Shaping a helical minibinder against an LPS-assembly lipoprotein

The target was an LPS-assembly lipoprotein from Acetobacteraceae: MSSRRAILGLPLLALAGCGFRPMYGDSPRALATTRGLETVRVGLIPERNGQLMRRRLEERLGTGGALAQYDLRVGLGYGIEQQGFRRDGSPSRVRITATAQWYLYDTNVPPRLVMAGTERTFDAYNIPENQFFAADASRQATERRLVEQLSEDIVRRLAVRFEAGPPQAG

The starting design was a 67-residue minibinder: SKEERKEQKKEIKQAIKNAKEPIKENKKNIKMLKKSGYSKEELKGAKRMQKFFKKELKELKKQLKSL

The two are predicted to dock like this:
Amino acid sequence: MSSRRAILGLPLLALAGCGFRPMYGDSPRALATTRGLETVRVGLIPERNGQLMRRRLEERLGTGGALAQYDLRVGLGYGIEQQGFRRDGSPSRVRITATAQWYLYDTNVPPRLVMAGTERTFDAYNIPENQFFAADASRQATERRLVEQLSEDIVRRLAVRFEAGPPQAG
Amino acid sequence: SKEERKEQKKEIKQAIKNAKEPIKENKKNIKMLKKSGYSKEELKGAKRMQKFFKKELKELKKQLKSL
């Protein structure tokens, strides 16, 4: 039989755990992972979609106030495939493959590579006949979805690595 | 130590190998943009990303040489 201390302590510990649980998980490893990701600074990424990606990465990493211990550099590349050609030779559909090549550096001088990876995804949009403006809006929306997916993929890769403790070069 | 240096060389060599792939893919994308008549701003953006990929490859090669 549990003691009076054990009975009272168990409910209090359970309530304290529930009350301090972060949205992403409450294990010591999950909390350490969250804190580690906050130390990742995202470098400037060129172009409008790069600015969107940087913003999404910073949001998901929690970057902003913590002293940076890592520098994340990301480059976006696209592959475009026109499909569904009409009799006049114009495409009716475009498939976009997006690739994010990323590098995580430490803060040494010079910086040393800690880890790197590649994330790839694809999406597509239709080009209705004689609807130029609608096609352009569809392209922009497709590119934004791709950037958001790649950003989630990068953060997932980093989170998995940080669960094993802060990564180091070497 | 010699063991740590050998492991780091292996990791950097793998990163160099992987860094070449986006350069090849983006070169194909640049050719397709030219062929399909995409805007000069889109082409300029793709060329800017090519410079990023090549800069990172050059940095990785420099780190390998220093080991």

The site lay mainly on the target's strands, where Gly75 and Gly77 left a shallow surface near Arg73, Gln101, Tyr103 and Tyr105. Target loops added Pro46, Glu47 and Pro111 through Leu113. The binder met this surface with two helices joined by a loop. All structures were computed rather than measured, so every binding effect is a prediction.

Mutations always refer to the binder, and each variant was compared with the template, the best design up to that point.

1. Consider Tyr38→His/Phe52→Leu. Predicted affinity fell far below the template's. Tyr38, in the loop, had rested on target Ile80, while Phe52 in helix 2 had covered target Arg73, Val74, Gly75 and Tyr103. Leucine may have covered this shallow patch less well than a ring, but no reliable pose emerged.

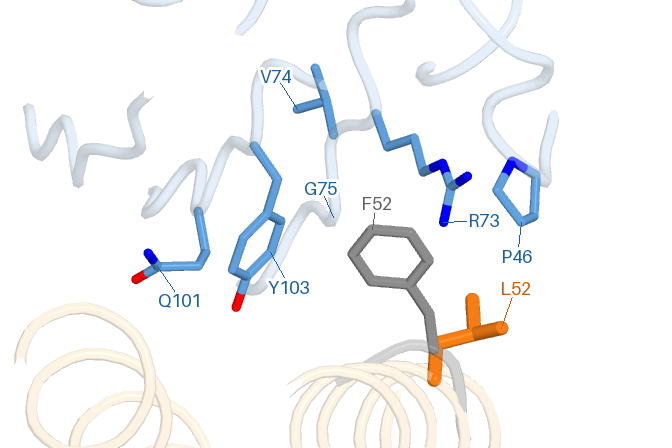
Phe52→Leu near target Arg73, Gly75 and Tyr103, with the old side chain gray, the new one orange and target residues blue. The close-ups each come from a single predicted structure, whose polar contacts are dashed; the text follows the consensus of the predictions, so the two can differ.

2. Scoring of Phe52→Gln/Phe53→Leu placed it far below the template. These neighboring rings had lain over target Gly75, with Phe53 also reaching Gly77. Removing both probably left the glycines poorly covered, although the variant's placement was uncertain.

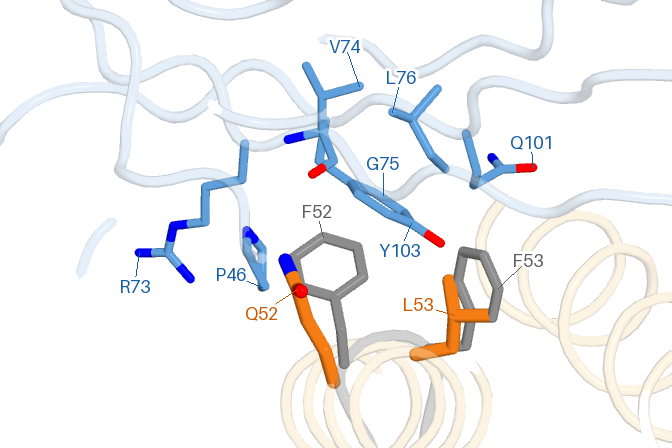
Phe52→Gln/Phe53→Leu overlaid on the template's pose, near target Gly75, Gln101 and Tyr103.

3. The Ser36→Ala/Glu42→Pro variant showed essentially unchanged predicted binding. Ser36 had grazed target Gln82, and Glu42 had formed a salt bridge with target Arg139. Neither replacement held a contact, suggesting that these interactions contributed little.

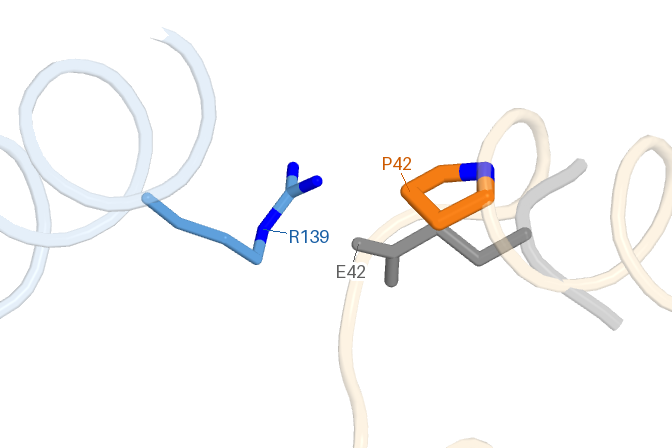
Glu42→Pro near target Arg139.

4. With Pro22→Asp/Arg48→Asp, computed affinity dropped sharply. Pro22 in helix 1 had touched target Gln101, and Arg48 in helix 2 had paired with target Glu47. Reversing that charge could have turned attraction into repulsion, but there was no dependable pose to check.

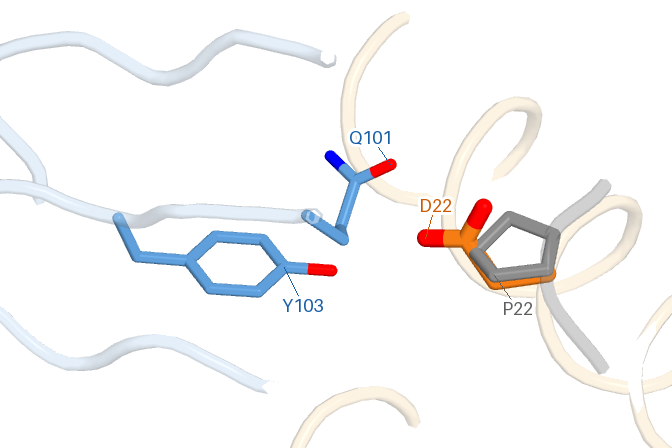
Pro22→Asp overlaid on the template's pose, near target Gln101 and Tyr103.

5. The prediction for Met32→Ile/Glu56→Tyr put it far below the template. Met32 had contacted target Ile80, while Glu56 had paired with target Arg73, leaned on Tyr103 and hydrogen-bonded to Tyr105. A bulky tyrosine might have crowded that cluster, though the new contacts could not be established.

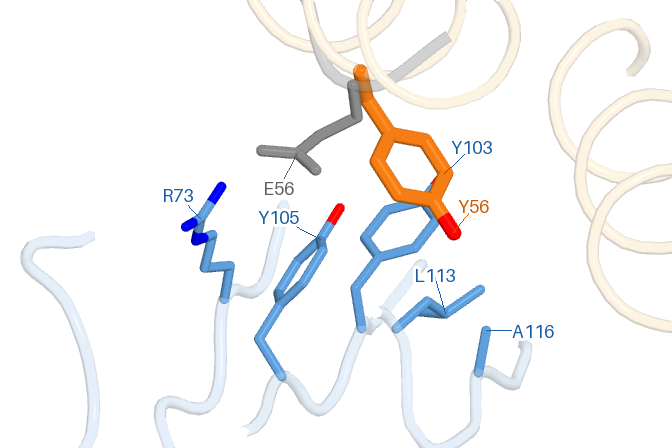
Glu56→Tyr overlaid on the template's pose, near target Arg73, Tyr103 and Tyr105.

6. The Asn29→Leu/Gln63→Glu variant showed much poorer predicted binding and no convincing pose. Both amides had hydrogen-bonded to target backbone, Asn29 at Tyr78 and Gln63 at Pro111 and Leu113. Neither new side chain normally donates a hydrogen bond, a possible cause of the loss.

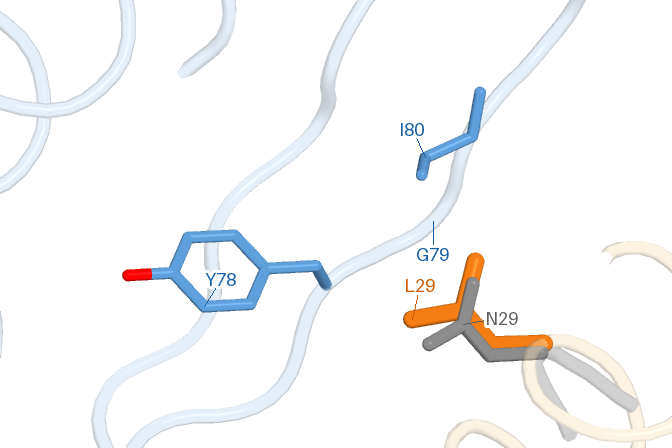
Asn29→Leu overlaid on the template's pose, near target Tyr78, Gly79 and Ile80.

7. Consider Gln8→Trp/Ala19→Glu. Expected affinity was greatly lowered. In helix 1, Gln8 had touched target Gly170 and Ala19 had brushed target Tyr103. Added bulk or charge may have fitted badly, but the variant could not be placed reliably.

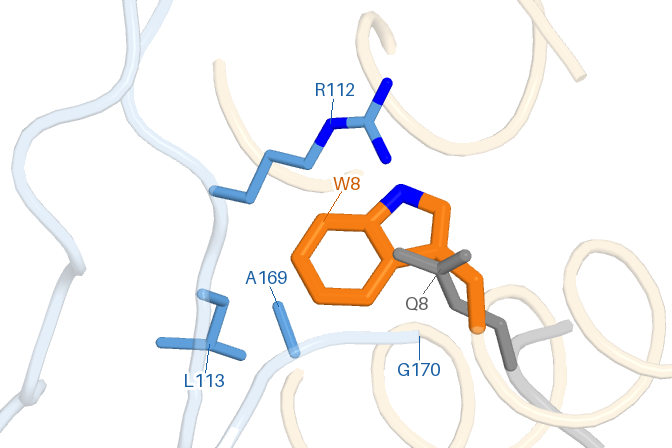
Gln8→Trp near target Leu113, Ala169 and Gly170.

8. Scoring placed Glu11→His/Phe52→Leu far below the template, with an uncertain pose. Because Glu11 had made no lasting target contact, suspicion fell again on the loss of the Phe52 ring, although that mutation was not tested alone.

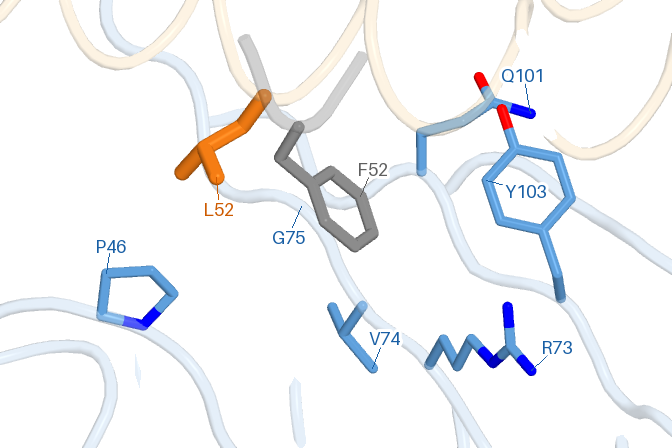
Phe52→Leu near target Arg73, Val74, Gly75 and Tyr103.

9. The Ala19→Thr/Met49→Phe variant showed much better predicted binding and became the template. Thr19 hydrogen-bonded to target Tyr103, which alanine had only grazed. In helix 2, Phe49 kept methionine's contacts with target Pro46 and Leu76 and exchanged Gly75 for Glu47. Binder Glu11 also reached target Met115 and Ala116. The added hydroxyl, the broader ring or both could have helped.

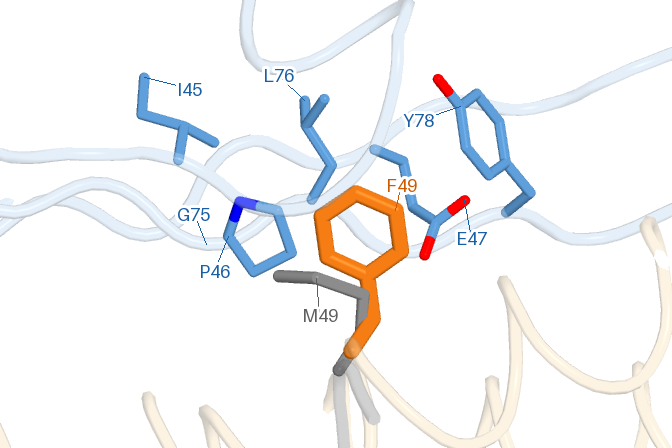
Met49→Phe near target Pro46, Glu47 and Leu76.

10. With Met32→His/Glu56→Asn, predicted affinity fell steeply. His32 settled against target Ile80 and Gln82, where methionine had made little contact, but Asn56 kept only target Tyr103, losing Arg73 and Tyr105. Binder Glu11 and Ile12 also lost contacts, so the damage may have extended beyond the mutated sites.

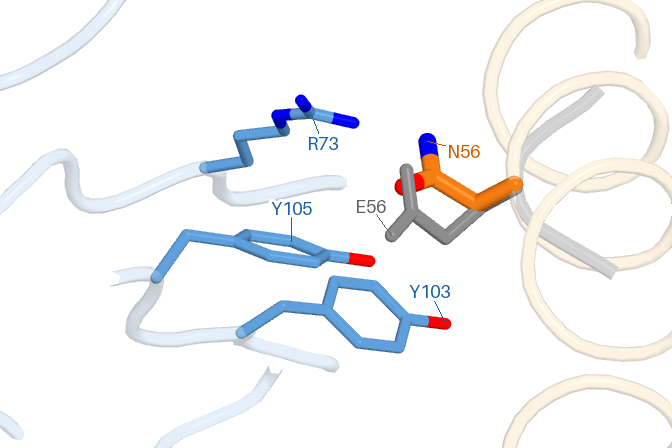
Glu56→Asn near target Arg73, Tyr103 and Tyr105.

11. The prediction put Gln8→Tyr/Glu25→Asp above the template, and both mutations were carried forward. Tyr8 kept a hydrogen bond to the backbone of target Leu113 and traded another, to Gly170, for packing against Ala169 and Gly170. Asp25 formed a salt bridge with target Arg120, which Glu25 had lacked in the template. Either change could explain the gain.

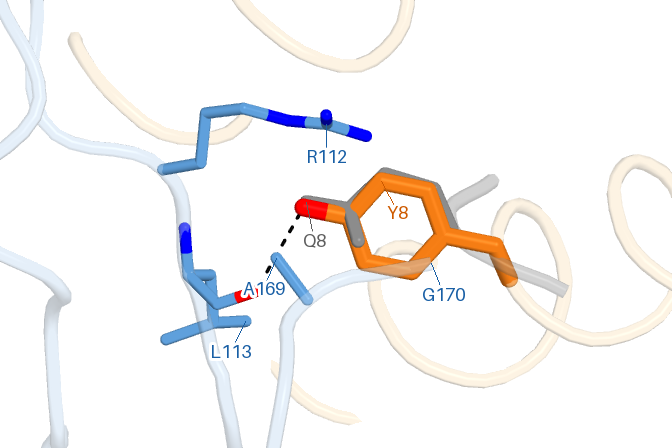
Gln8→Tyr near target Leu113, Ala169 and Gly170.

12. The Glu42→Thr/Phe53→Leu variant showed far better computed binding and became the template. Thr42 gave up the bridge to target Arg139 but removed a negative charge near target Asp136. Leu53 kept target Gln101 while releasing Gly75 and Leu76. Binder Ile12, Asn18 and Arg48 gained contacts with target Leu113, Gln101 and Pro46, respectively, and binder Phe49 left target residues 45 to 47. Less repulsion or less bulk may have let the helices reseat.

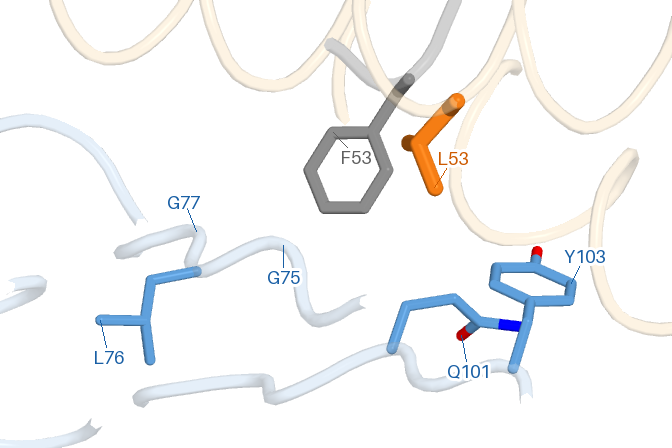
Phe53→Leu near target Gly75, Leu76 and Gln101.

13. Consider Arg48→Gln/Leu53→Pro. Predicted affinity was greatly lowered. Gln48 lost the salt bridge to target Glu47, and Pro53 scarcely reached target Gln101. The missing charge may have mattered, as may proline's tendency to distort the middle of a helix.

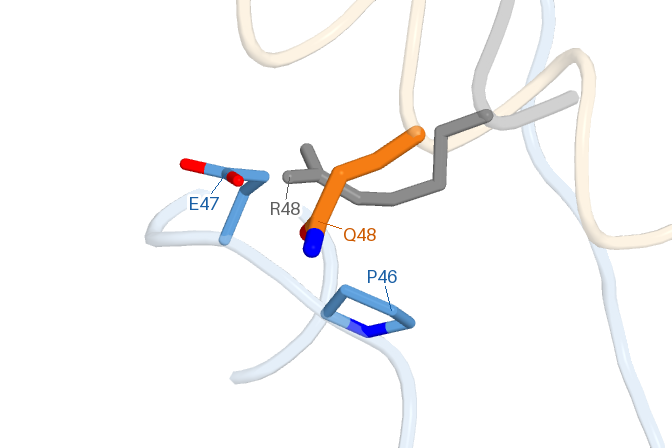
Arg48→Gln near target Pro46 and Glu47.

14. Scoring left Glu56→Ser/Leu60→Ile about level with the template. Ile60 preserved packing against target Tyr103 and Leu113, while Ser56 kept target Tyr103 but lost Arg73 and Tyr105. The Glu56 salt bridge thus appeared dispensable here, perhaps offset by new contacts from binder Asp25 and Tyr38.

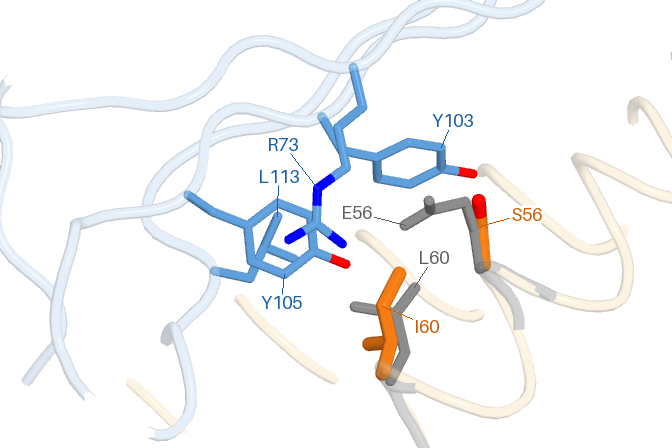
Glu56→Ser/Leu60→Ile near target Arg73, Tyr103, Tyr105 and Leu113.

15. The Phe49→Met/Glu56→Asp variant showed much poorer predicted binding. Met49 still covered target Gly75 through Gly77 but missed Gln101. Asp56 retained the bridge to target Arg73 and the hydrogen bond to Tyr105, without packing against that ring. Binder Asn18 and Leu60 also lost contacts, suggesting a looser fit overall.

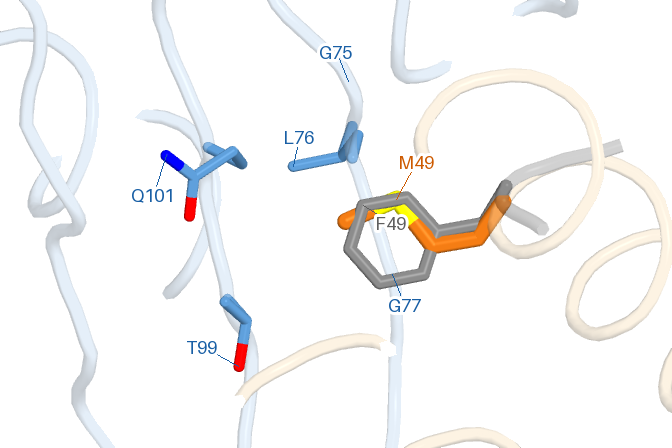
Phe49→Met near target Gly75, Leu76, Gly77 and Gln101.

16. With Asn29→Met/Leu60→Met, expected affinity stayed about the same. Met29 exchanged the hydrogen bond to target Tyr78 for packing against Gly79, and Met60 still met target Tyr103 and Leu113. Both positions seemed to accept a flexible nonpolar side chain.

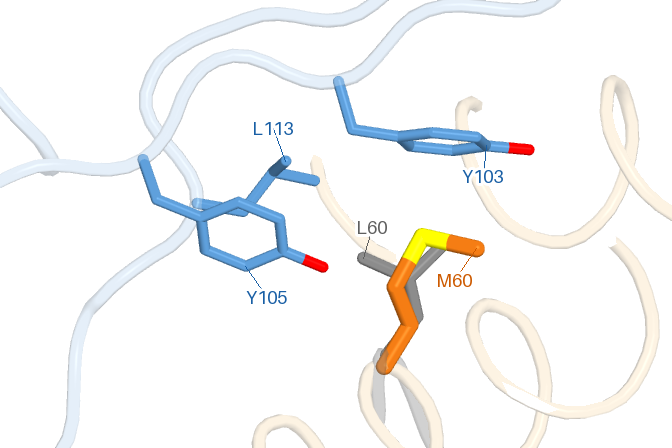
Leu60→Met near target Tyr103, Tyr105 and Leu113.

17. The prediction placed Leu53→Phe/Gln63→Glu far below the template. Phe53 regained target Gly75 and Leu76, but binder Asn18, Tyr38 and Arg48 lost contacts. Glu63 let go of target Pro111 through Leu113, plausibly because a carboxylate cannot donate hydrogen bonds to backbone carbonyls. Either mutation could have been responsible.

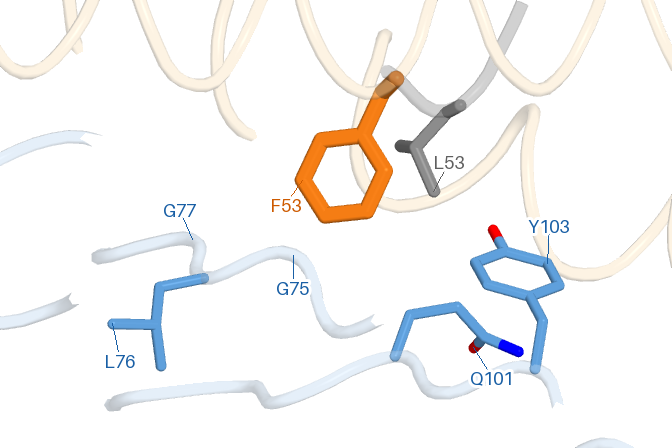
Leu53→Phe near target Gly75, Leu76 and Gln101.

18. The Glu11→Leu/Glu59→Gln variant showed roughly unchanged predicted binding. Leu11 met target Leu113 and Val114, where glutamate had hardly reached. Gln59 stayed against target Tyr105 and added a hydrogen bond to Arg73. Binder Gln63 lost its bond to target Pro111, possibly canceling these gains.

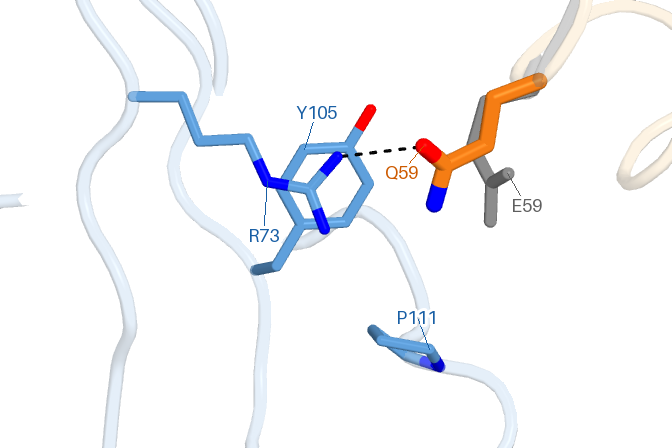
Glu59→Gln near target Arg73, Tyr105 and Pro111.

The best design was variant 12, carrying Gln8→Tyr/Ala19→Thr/Glu25→Asp/Glu42→Thr/Met49→Phe/Phe53→Leu. It had a confidently modeled interface and far better predicted binding than the start. Its sequence was: SKEERKEYKKEIKQAIKNTKEPIKDNKKNIKMLKKSGYSKETLKGAKRFQKFLKKELKELKKQLKSL

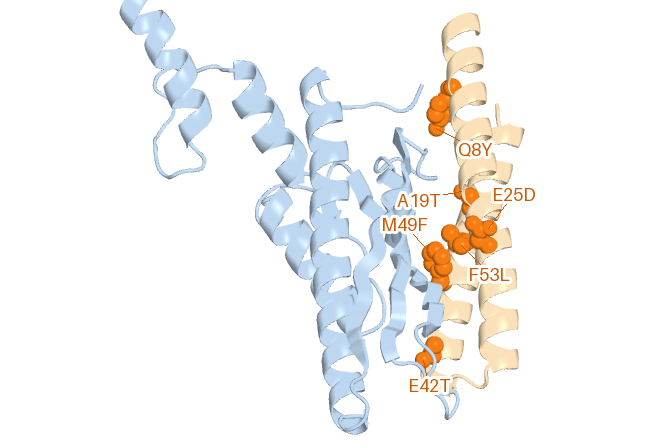
The final complex, with the target pale blue, the binder pale orange and side chains that differ from the start as orange spheres.

Overall, the predictions favored aromatic rings at binder positions 49 and 52 over the target's glycine-rich strand, with leucine at 53 beside target Gln101. Around this core they favored Arg48 opposite target Glu47, Thr19 bonding to target Tyr103, and Tyr8 and Gln63 bonding to the target backbone around Leu113. The best design also had an uncharged residue at 42, while position 60 accepted leucine, isoleucine or methionine. Because mutations came in pairs, each individual preference remained an inference.

The predictions disfavored variants that removed the ring at 52 or the positive charge at 48, or that introduced proline at 53 or glutamate at 63. Glutamate was a reasonable choice at 56: a serine variant held level, but those carrying tyrosine, asparagine or aspartate all fared much worse.